Single replacements in a VHH against a hemerythrin-like domain: how each one fares, and what the site seems to ask for

The target is a hemerythrin-like domain-containing protein from Sphingomonas; domains of this family are typically helical bundles that bind iron. The binder is a nanobody (VHH), a single antibody domain that makes most of its contacts through three loops, CDR1 to CDR3. Every structure and every ranking here is computed; nobody has measured binding.

Target sequence: MDVASQGYAADREDRASWSRLIDDHDRIAERCVDLVALLQRRHRNCAAASRKLVDLAVLVADHLGVEDDIVDLSALATEADYAPETVERMAAELAALRRDWRVYIGRWLPTIEPADWTEFRAESEAMLERLSHQVKRESALLYDDALQTGVIATGPVELH
Starting binder sequence: QVQLVESGGGLVQAGGTLKLSCAASGSISDFARMAWYRQAPGKQRELVASITSTDTTFYADSVKGRFTISKDNAENTLYLRMNSLKPEDTAVYYCKANKARGYFSDRYWGQGTQVTVSS

The predicted pose of the binder on its target:
């Protein structure tokens, strides 16, 4: 009788974990858009850029800790029928992004100085695009897996 | 603590060449970024060039094509080779390093070396 109880509890934990990861990805993507928009304005607001970058760095660090504990993204990509070469490339791109993000944060935090603005903007636009692309890719994998495993449903409308 | 000491400044004629050095008291292989700045009298300090731990470089438009930033990890030294010098390049040149510490970086400055370009 305990098997049915444990299966139900695992499904509830999976739904909560899925929701947390999707929420984190949405917030990260939103913060990336906001920071890019700030960097493209004529007025060079170093203080606001510094604050937004600190907030984003904290969010990313917290998210990676949670994600590493509960998800194998390569397994998800394999289950979504990506070719083995593509799965390997995706894993390599994530590993490179993690390393580059850490170096990038250490280069620019805690504060952006006015003299550095042009360099900071150029690097940040590229880095934030990479980060945004990655979290969108991860969310797509998570949605596909959740539908296949029944963690979420498509509702009363047709399934195909 | 990291100490940075600039050298190689001096007086040079317009069109001349000069090579600045910035010796660090410790290993520079782990610095996230090193850079040269300059400050002319009565003006704000400005970025001249930077180099990252992965050897990516950035140059101010005013020096692009004339100046070259480089580093030597074995000698723990940052360089700035300045070609085709102009009187407008006259300034005190400063070395800066960003050393990562957790989620932040410690920032170190040298005391500066004077470069004077006469016409």
């Amino acid at each position: 009788m305990d098997v049915a109880s444990q299966g139900y509890a695992a499904d509830r934990e999976d739904r909560a974990s899925w929701s947390r990861l999707i929420d984190d990805h949405d917030r990260i993507a939103e913060r990336c858009v906001d920071l890019v928009a700030l960097l493209q304005r004529r007025h060079r607001n170093c203080a606001a850029a510094s604050r937004k970058l600190v907030d984003l760095a904290v969010l990313v660090a917290d998210h990676l800790g949670v994600e590493d504990d509960i998800v194998d993204l390569s397994a998800l990509a394999t289950e979504a029928d990506y070719a083995p070469e593509t799965v390997e490339r995706m894993a390599a791109e994530l590993a490179a992004l993690r390393r580059d993000w850490r170096v990038y944060i250490g280069r620019w935090l805690p504060t952006i100085e006015p003299a550095d603005w042009t360099e900071f903007r150029a690097e940040s636009e590229a880095m934030l695009e990479r980060l945004s692309h990655q979290v969108k890719r991860e969310s797509a994998l998570l949605y596909d897996d959740a539908l296949q495993t029944g963690v979420i449903a498509t509702g009363p409308v047709e399934l195909h | 603590q990291v100490q940075l000491v600039e050298s190689g400044g001096g007086l040079v004629q317009a069109g001349g060449t000069l090579k600045l050095s910035c010796a660090a008291s410790g290993s520079i292989s782990d610095f996230a970024r090193m850079a040269w700045y300059r400050q002319a009298p009565g003006k704000q300090r400005e970025l001249v060039a930077s180099i990252t731990s992965t050897d990516t470089t950035f140059y101010a438009d005013s020096v692009k094509g004339r100046f070259t930033i480089s580093k030597d990890n074995a000698e723990n030294t940052l360089y700035l080779r300045m070609n085709s010098l102009k009187p407008e390049d006259t300034a005190v040149y400063y070395c800066k390093a960003n050393k990562a510490r957790g989620y932040f970086s410690d920032r170190y400055w040298g005391q500066g070396t004077q470069v004077t370009v006469s016409s």

Numbering is sequential along each chain, not an antibody scheme. Both chains have an R107, so I always say whose it is. The site on the target is mostly helical, with a short loop at L109, P110 and E113. It offers greasy surface (V103, I105, L109, P110), one prominent base (R107) and several acids (E113, D116, E119, E123). Each mutant below is compared with the current lead, which at first is the starting binder.

1. The first mutant carries S105->W and R107->K, both in CDR3. In the starting binder, the S105 side chain hydrogen-bonds to the backbone of target G106 and L109, and its own backbone pairs with L109. Binder R107 hydrogen-bonds to the backbone of target W108, L109 and T111 and forms a salt bridge with E113. The mutant is expected to be a weaker binder, so the starting binder stays the lead. Its modelled pose is too uncertain to read new contacts. Tryptophan is far bulkier than serine, which may not suit this spot, but the two replacements can't be separated.

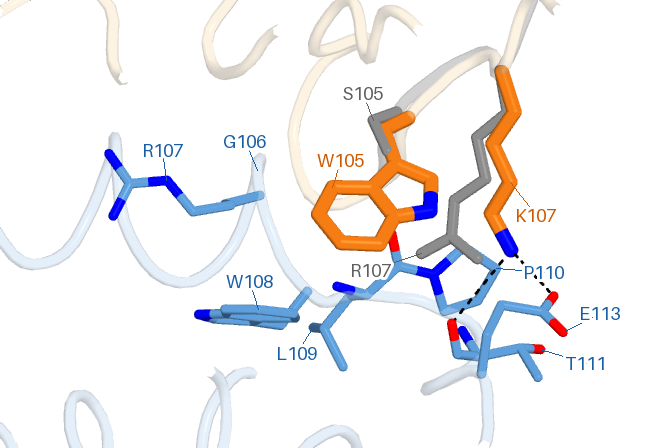
S105->W and R107->K in close-up, with the old side chains in gray, the new ones in orange and target residues including G106, L109 and E113 in blue. In every panel, a dashed line is a polar contact in that particular model; the text follows the consensus of the predictions, so the two can differ.

2. Next come R33->Y in CDR1 and F58->H in CDR2. Binder R33 packs against target R107 and W108 and forms salt bridges with D116 and E119, while F58 packs against T118 and E119. This mutant underperforms in silico, and the lead is unchanged. The new contacts can't be read with confidence. Tyrosine has no positive charge to offer the two acids, a likely part of the loss, though F58->H may contribute too.

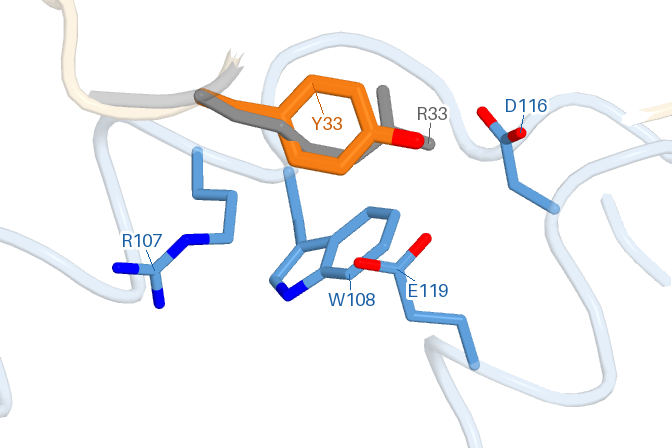
R33->Y laid onto the earlier design's pose, near target R107, W108, D116 and E119.

3. This mutant combines K96->R and S105->D, both in CDR3. K96 forms a salt bridge with target D116; S105 has the backbone-directed contacts described above. The mutant outperforms the lead in silico and replaces it. R96 now bridges both E113 and D116, while D105 packs on G106 and pairs with it backbone to backbone. Elsewhere, A32 loses its backbone hydrogen bond to target R107, and binder R33 sits close to that like-charged residue. An arginine serving two acids is a plausible source of the gain, but the pair is untested separately.

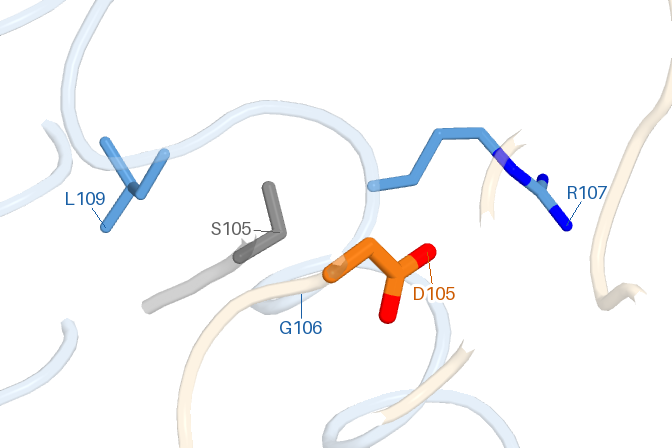
S105->D in close-up, with target G106, R107 and L109.

4. On the new lead, R33->Q is paired with T52->D in CDR2. R33 still holds target D116 and E119 by salt bridges, and T52 makes only marginal contact with target R107. Predicted affinity is much lower, so the lead stands. No reliable contacts emerge for either new residue. Glutamine is polar but uncharged, so it can't replace the salt bridges; how much the aspartate adds to the damage is unknown.

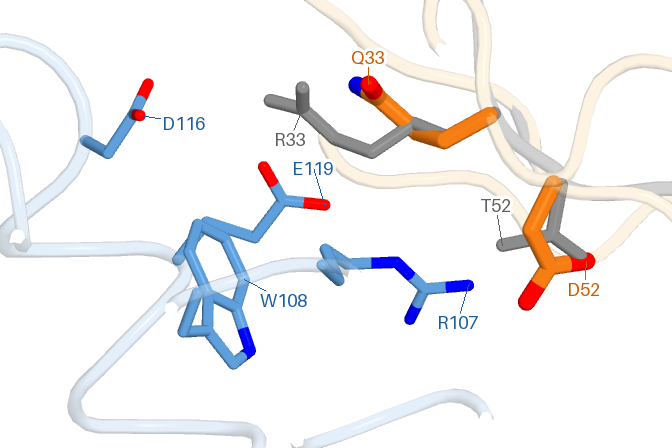
R33->Q and T52->D laid onto the earlier design's pose, near target R107, W108, D116 and E119.

5. Here T52->Y is the only replacement. As noted, T52 does little beyond grazing target R107. The mutant is superior by the score and becomes the current lead. Y52 packs against target R107 and hydrogen-bonds to E119, while L47 in the framework loses a backbone pairing with A115. The larger aromatic side chain probably reaches surface that threonine can't, and its hydroxyl keeps it polar enough for an acid.

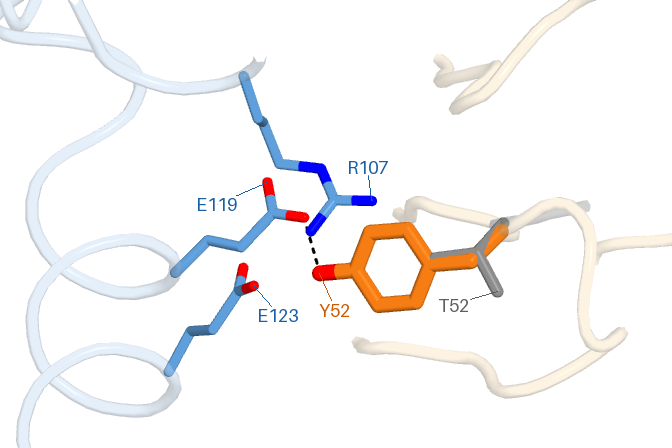
T52->Y in close-up, with target R107, E119 and E123.

6. Two neighbors in CDR3 change together: F104->L and D105->E. F104 packs against target L109 and P110, and D105 packs on G106 while pairing with its backbone. The mutant is expected to be a much weaker binder and is dropped. Its contacts are not resolved well enough to interpret. Leucine gives up the aromatic ring and glutamate is longer than aspartate; either change could hurt, and this mutant can't say which does.

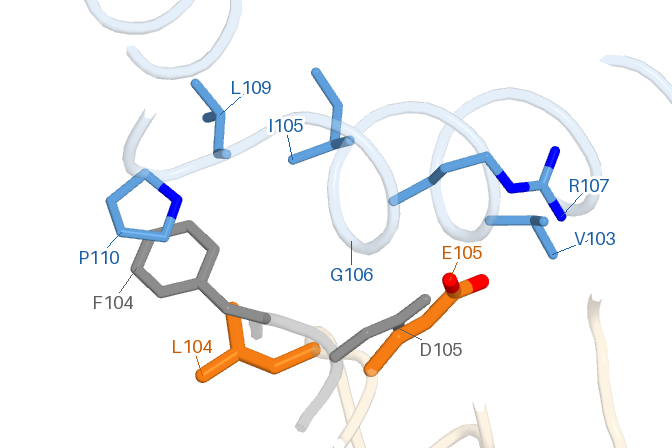
D105->E and F104->L in close-up, near target residues including I105, G106, L109 and P110.

7. Y52->S is tested alone, removing the ring that packs on target R107 and hydrogen-bonds to E119. It falls far behind by the score, and Y52 remains in the lead. The model gives no trustworthy placement for S52. Serine keeps a hydroxyl but loses the bulk and the aromatic ring, so the hydroxyl by itself is probably not enough here.

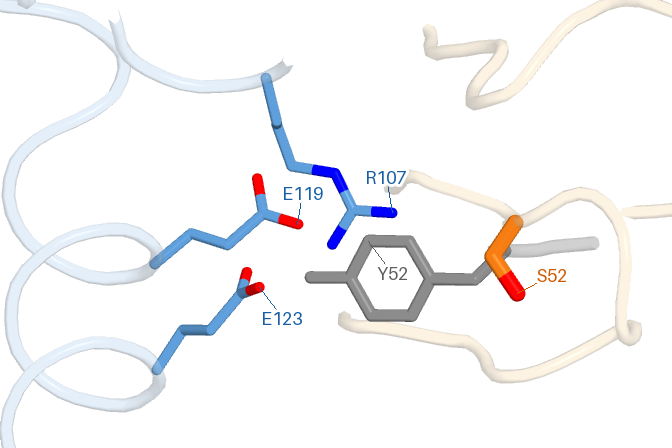
Y52->S in close-up, with target R107, E119 and E123.

8. A32->N in CDR1 comes with F104->Y in CDR3. A32 only brushes target R107, and F104 packs on L109 and P110. Predicted affinity is much higher, and this mutant takes over as the current lead. N32 packs on V103, and its backbone hydrogen-bonds to target R107. Y104 packs on I105 as well as L109 and P110, and Y52 now also reaches E123. Asparagine is larger than alanine, which probably helps it reach V103, but the pair alone doesn't show which replacement matters more.

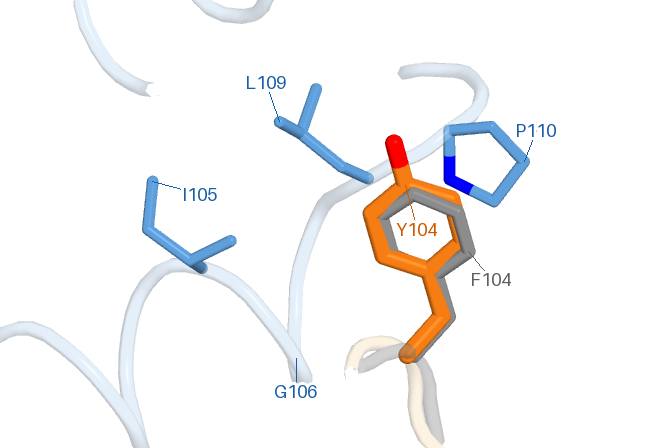
F104->Y in close-up, with target I105, G106, L109 and P110.

9. S50->Q in CDR2 joins N98->Q in CDR3. S50 hydrogen-bonds to target E119, and the N98 side chain hydrogen-bonds to the backbone of target R107. The mutant underperforms by a wide margin in silico, so the lead holds. Neither glutamine has a dependable modelled position. Both replacements stay polar but are longer, which suggests that size, not polarity, is the trouble at one or both positions.

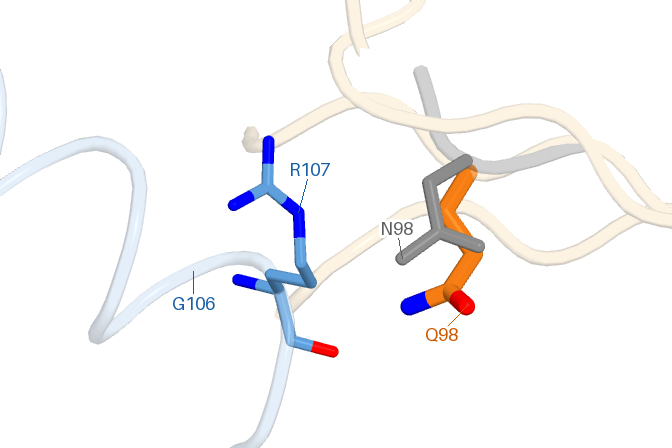
N98->Q laid onto the earlier design's pose, near target G106 and R107.

10. S50 changes again, this time S50->R, together with Y103->H in CDR3. S50 has its hydrogen bond to E119, and Y103 packs on I105. The result is far inferior by the score and is not kept. The pose is too unsure to show what replaces those contacts. Arginine's charge ought to suit E119, so its bulk may be the problem, while histidine is smaller and more polar than tyrosine beside a greasy isoleucine. The blame can't be divided.

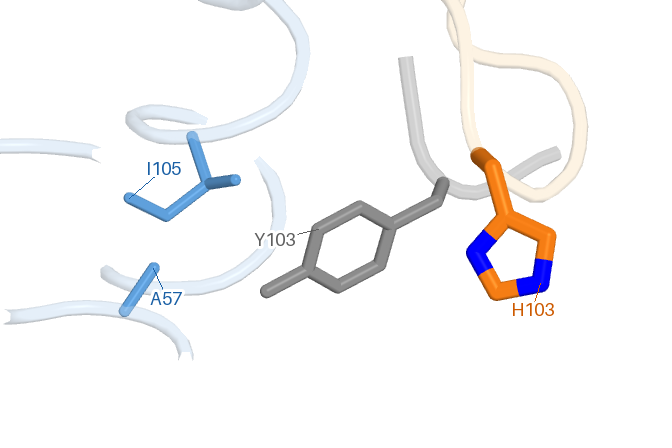
Y103->H laid onto the earlier design's pose, near target A57 and I105.

11. Y52->K is a lone replacement. In the lead, Y52 packs on target R107, E119 and E123 and hydrogen-bonds to both acids. The mutant is predicted to bind far more weakly, and Y52 stays. No clear contacts can be assigned to K52. A lysine might look attractive beside two acids, but it loses the aromatic ring and brings positive charge near target R107, which likely outweighs that appeal.

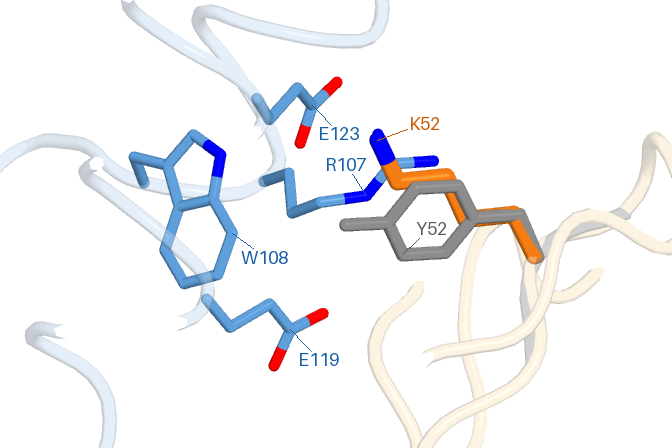
Y52->K laid onto the earlier design's pose, near target R107, W108, E119 and E123.

12. R107->Y, in the binder's CDR3, is also tested alone. Binder R107 hydrogen-bonds through its side chain to the backbone of target G106, R107 and L109. Predicted affinity is lower, and the lead is retained. Y107 finds no lasting contact with the target. Tyrosine is uncharged and has fewer polar groups than arginine, so it is probably a poor stand-in for those hydrogen bonds.

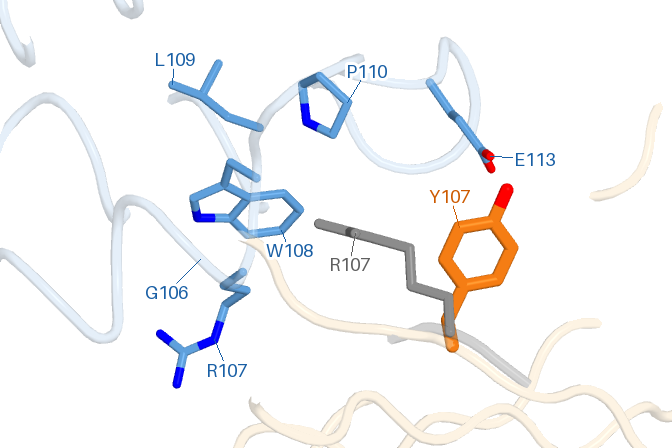
R107->Y in close-up, with target residues including G106, R107, L109 and E113.

13. Y52->T is combined with A100->E in CDR3. Y52 has the contacts listed above, and A100 has no steady contact with the target. The mutant is inferior by the score, so it isn't adopted. T52 keeps only its packing on target R107, although E100 gains a salt bridge with target R102 and N32 a hydrogen bond to target R107. The smaller, non-aromatic threonine probably costs more than the new contacts return.

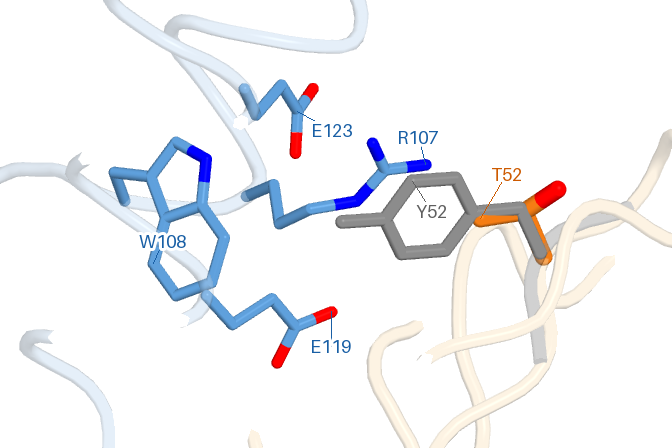
Y52->T in close-up, with target R107, W108, E119 and E123.

14. Y104->F removes just the hydroxyl from a residue that packs on I105, L109 and P110. The score barely moves: the mutant is on a par with the lead, which is kept. F104 still packs on L109 and P110 but not I105. The ring probably matters more than the hydroxyl. Since this mutant still carries N32, it also suggests that A32->N supplies most of the gain seen when the two arrived together.

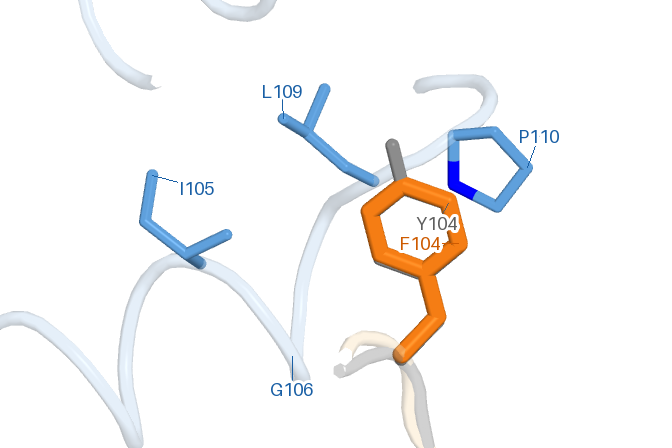
Y104->F in close-up, with target I105, G106, L109 and P110.

15. Y52->W is paired with D105->Y. Y52 touches target R107, E119 and E123, and D105 sits against G106. The mutant is expected to be a far weaker binder, and the lead is unchanged. Its contacts can't be read reliably. Tryptophan is still aromatic, so losing a ring at 52 can't be the explanation; the bulk added at either position might be, but the two aren't separated.

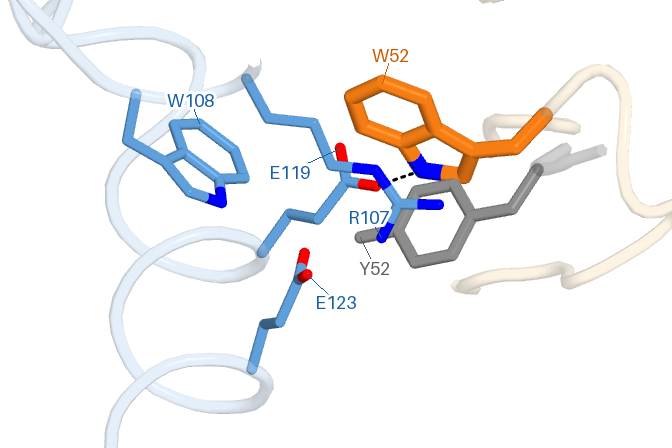
Y52->W in close-up, with target R107, W108, E119 and E123.

16. R33->K keeps the positive charge in CDR1. R33 packs on target R107 and forms salt bridges with D116 and E119. Even so, the mutant underperforms in silico, and R33 stays. K33 holds only E119, and Y52 loses its contacts with E123 and its packing on E119. Lysine has fewer polar groups than arginine, so it is probably less able to serve two acids at once.

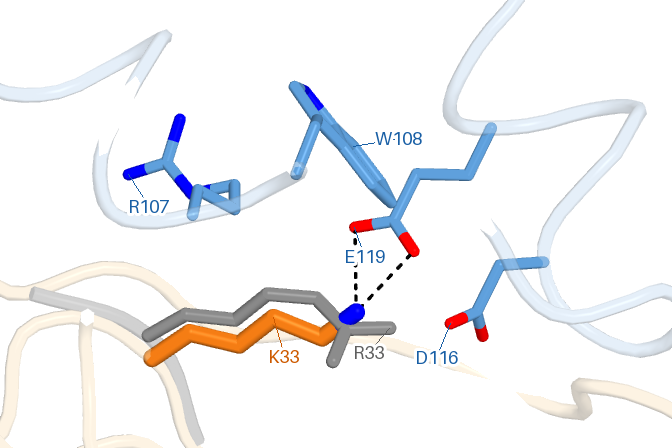
R33->K in close-up, with target R107, W108, D116 and E119.

The best design overall is therefore the lead from mutant 8. It differs from the starting binder by A32->N, T52->Y, K96->R, F104->Y and S105->D, and it is predicted to be a far stronger binder, with a confidently modelled interface.

Final binder sequence: QVQLVESGGGLVQAGGTLKLSCAASGSISDFNRMAWYRQAPGKQRELVASIYSTDTTFYADSVKGRFTISKDNAENTLYLRMNSLKPEDTAVYYCRANKARGYYDDRYWGQGTQVTVSS

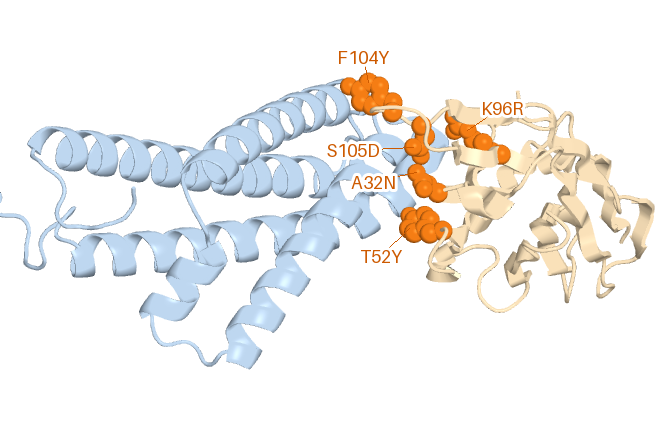
The whole final complex, target in pale blue and binder in pale orange, with the side chains that differ from the start as orange spheres.

What does this target want from a binder? The predictions favor arginine at 33, where it meets D116 and E119; neutral residues and even lysine fare worse. They favor tyrosine at 52, against target R107, E119 and E123. Serine and lysine each fail there alone, while threonine and tryptophan do poorly only in company. Arginine at 96 suits E113 and D116, though it arrived together with D105. Asparagine at 32 looks valuable beside V103.

In CDR3, an aromatic at 104 suits the greasy patch of I105, L109 and P110, and tyrosine and phenylalanine are about equal. Aspartate seems to suit 105, next to G106, but every replacement there came with a partner. Arginine at 107 is favored over tyrosine for reaching the target's backbone. Less certainly, because all were tested in pairs, the predictions favor keeping S50 and N98 small and polar, and Y103 aromatic. What they advise against is giving up charge at 33, trimming the ring at 52, or adding bulk at 50 and 105.